# Mutating a minibinder against a DUF3293 protein

The target is a DUF3293 domain-containing protein from Alcaligenaceae. Its site combines an exposed strand edge, a largely hydrophobic helical patch and neighboring loops.

Target sequence: MAETDPGGPAQADLLPYTHDGIPAQETGLANPAAQDGRLRVVLLAPDPASAAPLRDRAREIASDLAARSDAGLRFLWDAGRTPDDPEHPPAAFLQGFTPSDLVVAADGSYVVHFAPHDAAWFMAGYWPALRYSAGHLPVGWTCES

Starting binder, 78 residues: SVEFEARFRDRGDFSRVSDDIVAAALERLGVSPGDVEIERAGENTFTVRALSEAAVPALRPWAISRVMEQVRRVLAEQ

This is the structural model for those sequences.
Amino acid sequence: MAETDPGGPAQADLLPYTHDGIPAQETGLANPAAQDGRLRVVLLAPDPASAAPLRDRAREIASDLAARSDAGLRFLWDAGRTPDDPEHPPAAFLQGFTPSDLVVAADGSYVVHFAPHDAAWFMAGYWPALRYSAGHLPVGWTCES
Amino acid sequence: SVEFEARFRDRGDFSRVSDDIVAAALERLGVSPGDVEIERAGENTFTVRALSEAAVPALRPWAISRVMEQVRRVLAEQ
């Protein structure tokens, strides 16, 4: 019988959590594109066994985190710009946010939370979260607090 | 049409937020209640939809945090 080390890094990294009333598992991933080099990861699964595929999915999403962040922030700019604004987001907008959290659903869709660097776009204590389809397409956003 | 979702992740505040409080917050920012439709979208979120062009500037992604802050201020005055 193959025994899993219950205190090993992979299992020790999955902590029970409740995300918006949904049972979940919390962990982290080192990633140079994330805030402070670490992405907080929430897997929407009720136990560690059912979370394992979502953890693999989170690693896949994070493997291209910078590009996915860029796509999400461009979606946010498009949602908010007027004819008086540039068609494409200025560099200051794109550089004003860093991904901090990733929430992965069972269907492979996910949400990336972005930490704003200053109050130019979002007041302190408020931040955008970008929702992506399983195919990595930004499809919506929420102002979090 | 323009529709935005706002999430109050502070667990203690959400239970006290009502449509009337959100409408009052919008009114402080110059948005007439008749220019928006407000709907509770989930356990801790409201969806606010612009019913006229007059409401659109207040409902842009980087204007919503000001609305949410006014919601908190209205709530604190209760």

None of these binders has been made or assayed; all structures and outcomes are computed. Each trial alters the current lead, the best design so far. Residues belong to the binder unless marked as the target's.

## The contact loop, helix and pairing strand

What happens with glutamate in place of Arg60 and aspartate in place of Pro61? In this loop, Arg60 touches target Gly80 and Thr82 and forms a salt bridge with target Asp85. Pro61 rests against target Leu76, Ala79, Gly80 and Trp141.

Prediction: A large loss, with no reliable placement of the binder. Two negative charges probably suit neither the hydrophobic patch nor the nearby target aspartate.

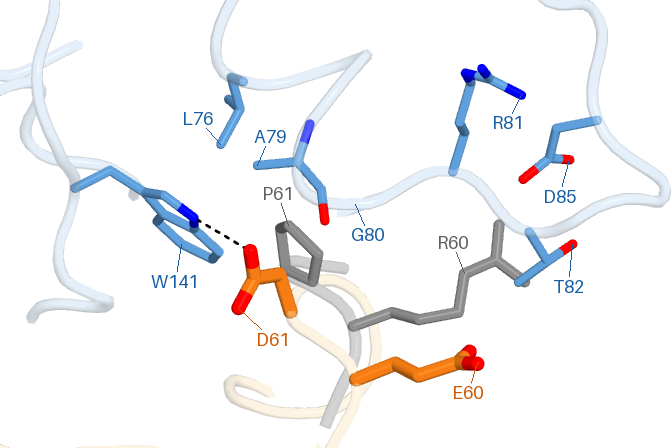
Glutamate in place of Arg60 and aspartate in place of Pro61, old side chains gray and new orange, near target Leu76, Asp85 and Trp141 in blue. Throughout, dashed lines are the polar contacts of just the one model drawn; a bond that most other predictions lack is treated as absent in the text.

What about alanine in place of Glu43 and tyrosine in place of Glu69? Loop residue Glu43 has no lasting target contact. Glu69, on the contact helix, lies against target Met123 and hydrogen-bonds to target Tyr126.

Prediction: Little changes. Tyrosine touches both partners without the hydrogen bonds, suggesting that those are dispensable.

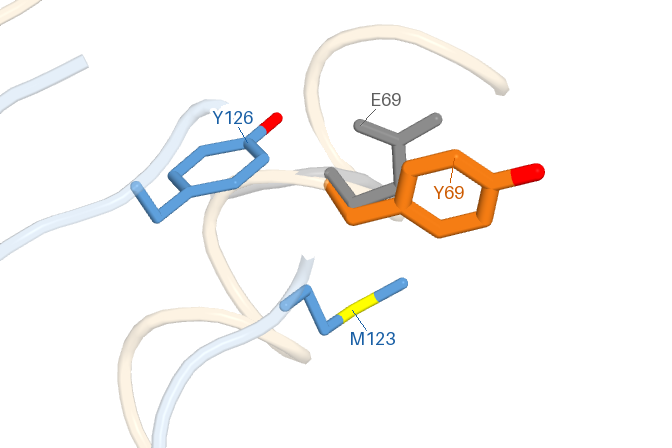
Tyrosine in place of Glu69, beside target Met123 and Tyr126.

How does the binder fare with leucine in place of Phe8 and isoleucine in place of Val67? Phe8, on the strand that pairs with the target, grazes target Ser145. Helix residue Val67 makes no regular contact.

Prediction: About the same. Leu8 brushes target Cys143, which trades a backbone bond with Glu5 for one with Arg9. The strand seems able to slide.

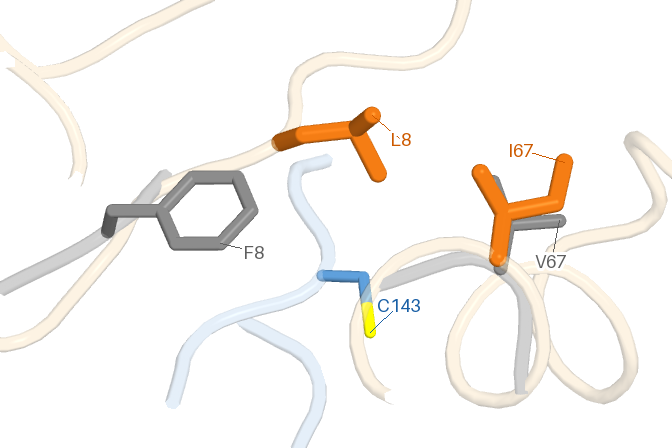
Leucine in place of Phe8 and isoleucine in place of Val67, with target Cys143 and the old binder overlaid on the new pose.

What does isoleucine in place of Trp62 do? This loop tryptophan nestles among target Trp77, Gly80, Arg81, Phe93 and Trp121.

Prediction: No clear change, although isoleucine reaches only target Trp121. The contacts do not explain this tolerance.

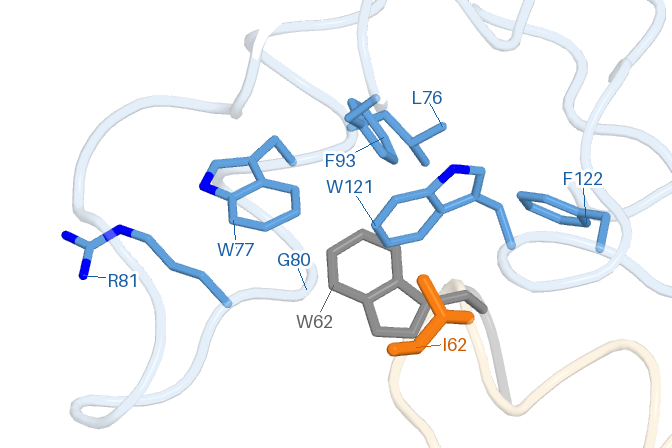
Isoleucine in place of Trp62, near target Trp77, Phe93 and Trp121.

What follows from lysine in place of Glu69? The mutation reverses the charge of a residue touching target Met123 and Tyr126.

Prediction: The design holds level. Lysine keeps only the contact with target Met123, so a negative charge appears unnecessary here.

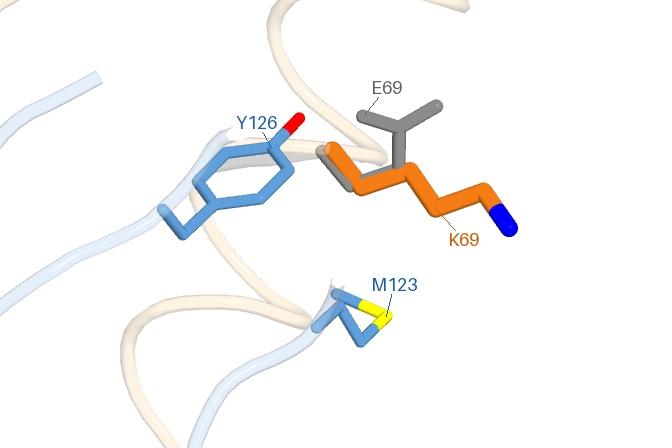
Lysine in place of Glu69, beside target Met123 and Tyr126.

And proline in place of Arg9? This strand arginine forms salt bridges with target Asp20 and Glu144, touches target Trp127 and shares a backbone hydrogen bond with target Ser145.

Prediction: A gain, and this design becomes the current lead. Proline merely rests against target Ser145, so the contacts do not account for it. Its ring may restrain the end of the strand.

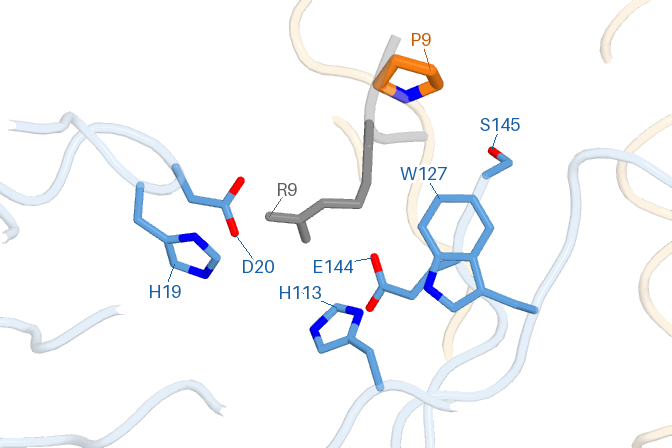
Proline in place of Arg9, near target Asp20, Glu144 and Ser145.

## The hydrophobic face

What comes of histidine in place of Trp62 and phenylalanine in place of Glu69? The tryptophan's partners include target Trp77, Phe93 and Trp121, while the glutamate meets target Met123 and Tyr126.

Prediction: The pair is expected to hurt badly. His62 retains only target Trp121, and Phe69 only target Met123. A small polar ring may suit the aromatic pocket poorly, but neither mutation is tried alone.

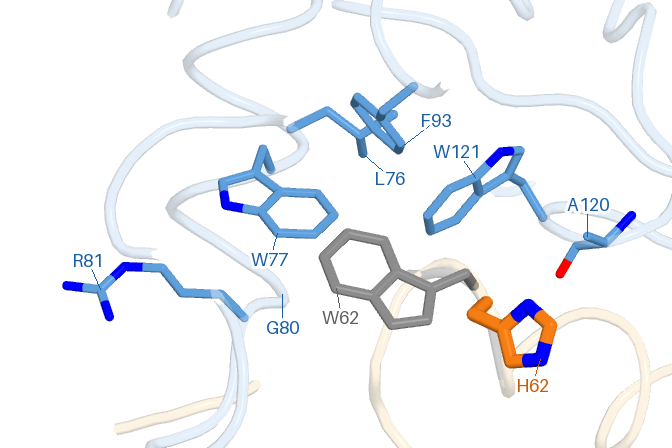
Histidine in place of Trp62, near target Trp77, Phe93 and Trp121.

What about leucine in place of Ile64 and valine in place of Met68? Both helix residues touch target Cys143, with Ile64 also meeting target Trp141 and Met68 meeting target Tyr126.

Prediction: A loss. Both lose target Cys143 while keeping their other partner, and Arg7 gives up its salt bridge to target Asp20. The reshaped side chains probably cover the target strand less well, though their separate effects are unknown.

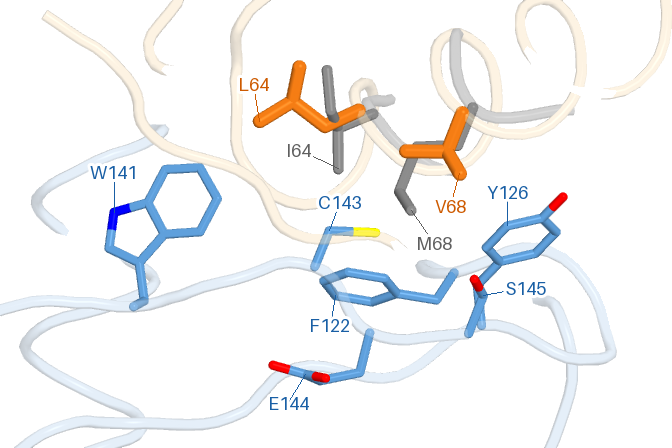
Leucine in place of Ile64 and valine in place of Met68, near target Tyr126, Trp141 and Cys143.

## The strands and their periphery

Does alanine in place of Val2 matter? This loop valine only skims target Ala79.

Prediction: No appreciable effect. Alanine drops a contact that probably contributes little.

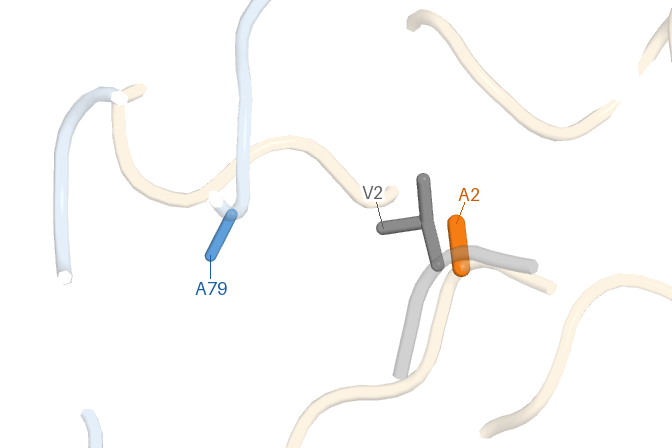
Alanine in place of Val2, near target Ala79.

What happens with isoleucine in place of Val36 and glutamate in place of Thr45? These sit on the second and third strands, without persistent target contacts.

Prediction: Neither gain nor loss, plausibly because both new side chains also stay clear of the target.

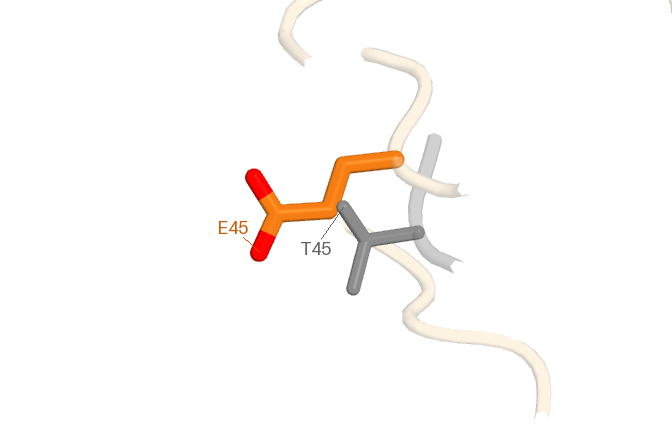
Glutamate in place of Thr45, with no target residue close enough to draw.

How about lysine in place of Pro9 together with glutamate in place of Thr45? Pro9 touches target Ser145, while Thr45 has no regular partner.

Prediction: The pair is expected to help, and both mutations enter the current lead. Lys9 forms salt bridges with target Asp20 and Glu144 and backbone hydrogen bonds with target Cys143 and Ser145. Glu45 grazes target Thr142, and Arg7 shifts from the acidic pair toward target Arg131 despite their like charges. Lysine, offering a charge and a backbone NH that proline lacks, may contribute, but this trial does not isolate it.

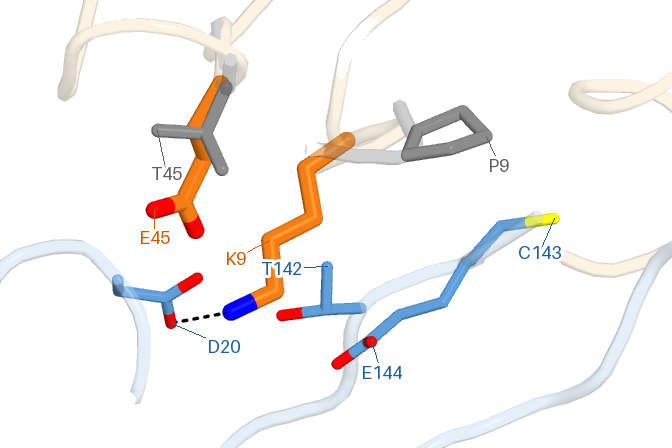
Lysine in place of Pro9 and glutamate in place of Thr45, with target Asp20, Thr142 and Glu144 and the old binder overlaid on the new pose.

## The helix and adjoining loop

What does isoleucine in place of Glu69 do? The glutamate still touches target Met123 and hydrogen-bonds to target Tyr126.

Prediction: Essentially nothing changes. Isoleucine lies against both, again suggesting that the hydrogen bond is optional.

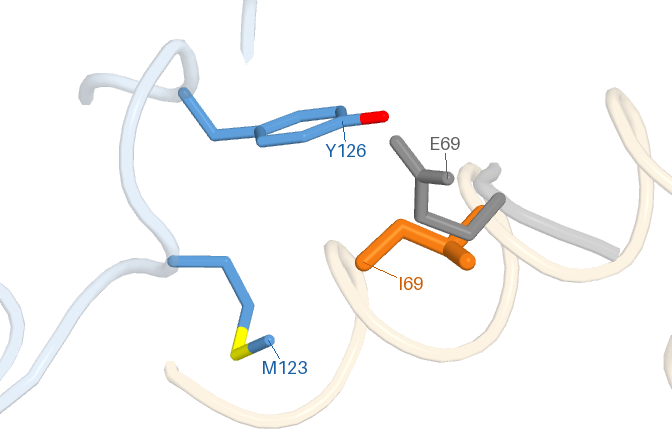
Isoleucine in place of Glu69, beside target Met123 and Tyr126.

And valine in place of Pro61? The proline sits against target Leu76, Ala79, Gly80 and Trp141.

Prediction: A large loss. Valine exchanges target Ala79 for target Phe122, and Ala6 leaves target Trp141. Since much of the local packing survives, proline's restraint on the loop may be what matters.

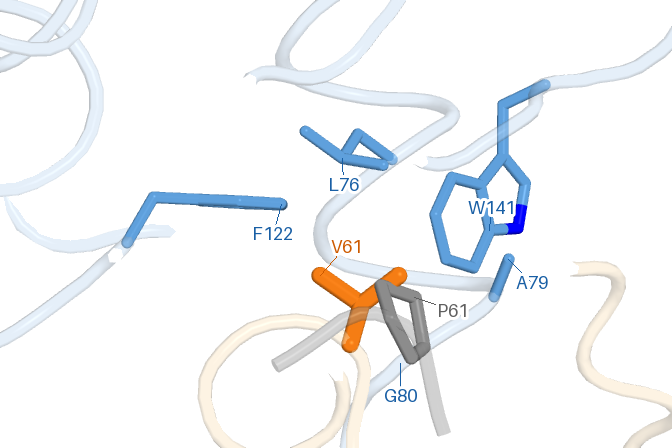
Valine in place of Pro61, near target Leu76, Ala79, Phe122 and Trp141.

What follows from methionine in place of Trp62? In the current lead, tryptophan contacts target Leu76, Trp77, Gly80, Phe93 and Trp121.

Prediction: This is expected to hurt, though methionine keeps all those partners except target Leu76. Lost contact alone is a poor explanation, because isoleucine gives up more in the starting design at no evident cost.

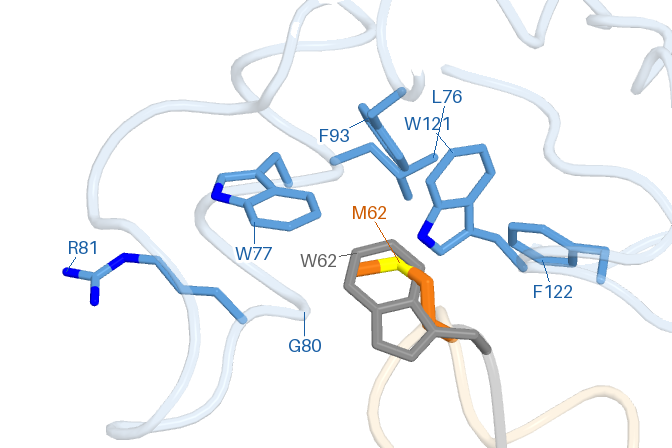
Methionine in place of Trp62, near target Leu76, Trp77, Phe93 and Trp121.

## Around the target's edge strand

What comes of isoleucine in place of Ala6 and lysine in place of Arg7? Ala6 touches target Trp141. Arg7 lies against target Arg131 and Thr142 and pairs its backbone with target Cys143.

Prediction: The loss is large. Ile6 only brushes target Cys143, while Lys7 bridges to target Asp20 and Glu144. Glu5 regains a backbone bond to target Cys143 as Lys9 loses its own. The strand apparently slips toward its starting alignment, and either mutation could be responsible.

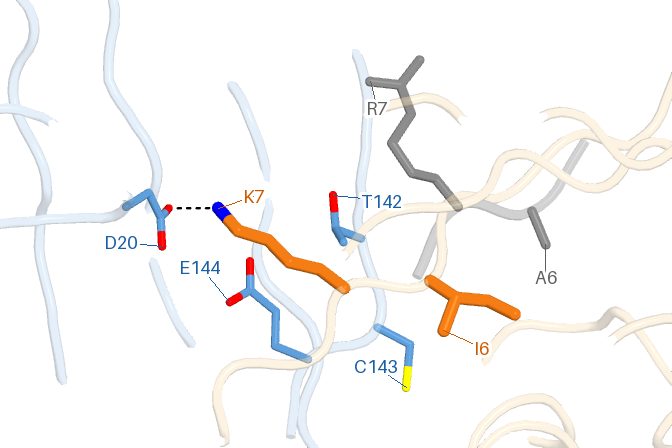
Isoleucine in place of Ala6 and lysine in place of Arg7, with target Asp20, Cys143 and Glu144 and the old binder overlaid on the new pose.

How does methionine in place of Pro61 fare? The proline ring meets target Leu76, Ala79, Gly80 and Trp141.

Prediction: A loss. Methionine adds target Phe93 and Phe122 but leaves target Ala79, and Ala6 again parts from target Trp141. Extra reach seemingly cannot replace proline's compact, rigid shape.

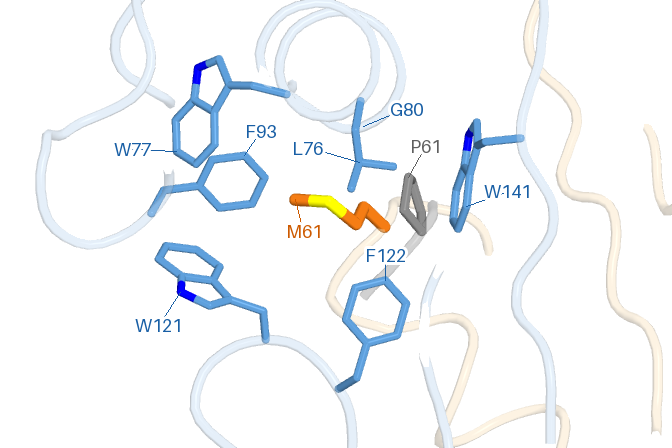
Methionine in place of Pro61, near target Leu76, Phe93, Phe122 and Trp141.

What about proline in place of Arg40 and valine in place of Met68? Arg40, on the second strand, has no stable target contact. Met68 spans target Tyr126 and Cys143.

Prediction: Together they are expected to hurt greatly. Valine again keeps target Tyr126 but falls short of target Cys143. Pro40 stays off the target yet could disturb the binder's sheet, so both may contribute.

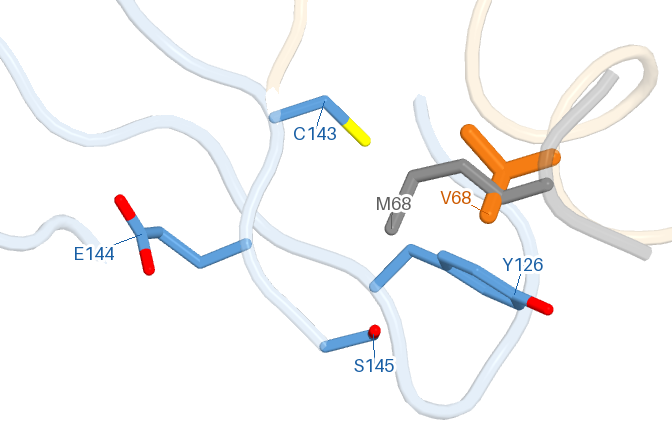
Valine in place of Met68, near target Tyr126 and Cys143.

## The whole interface

The best design carries lysine in place of Arg9 and glutamate in place of Thr45. It shows a large predicted gain over the start, and its interface is modelled with confidence.

Final sequence: SVEFEARFKDRGDFSRVSDDIVAAALERLGVSPGDVEIERAGENEFTVRALSEAAVPALRPWAISRVMEQVRRVLAEQ

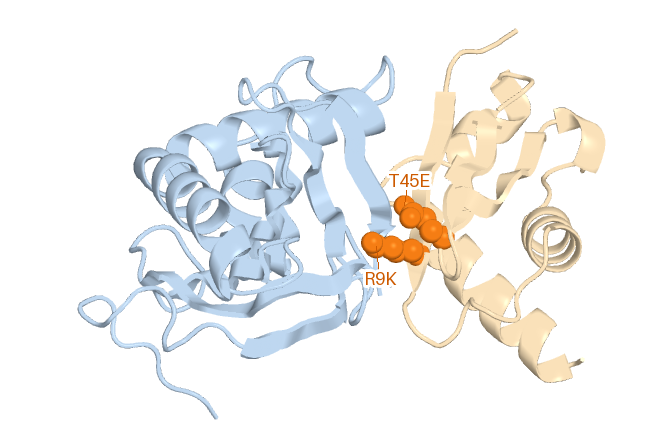
The final complex, target pale blue and binder pale orange, with the changed side chains Lys9 and Glu45 as orange spheres.

The predictions favor a binder strand that pairs with the backbone of target Cys143 and Ser145, with Lys9 facing target Asp20 and Glu144. They favor keeping Ala6 and Arg7 together, the small alanine against target Trp141. Salt bridges alone are a poor guide, since proline outperforms arginine at position 9.

In the loop, the predictions favor rigid Pro61 on the hydrophobic patch and, less uniformly, Trp62 among the target's aromatic rings. On the helix they favor hydrophobic side chains that reach target Cys143, as Ile64 and Met68 do, while position 69 accepts varied chemistry. They argue against an acidic pair at positions 60 and 61, replacing Pro61, methionine at 62, histidine there combined with Phe69, and combinations that shorten Met68.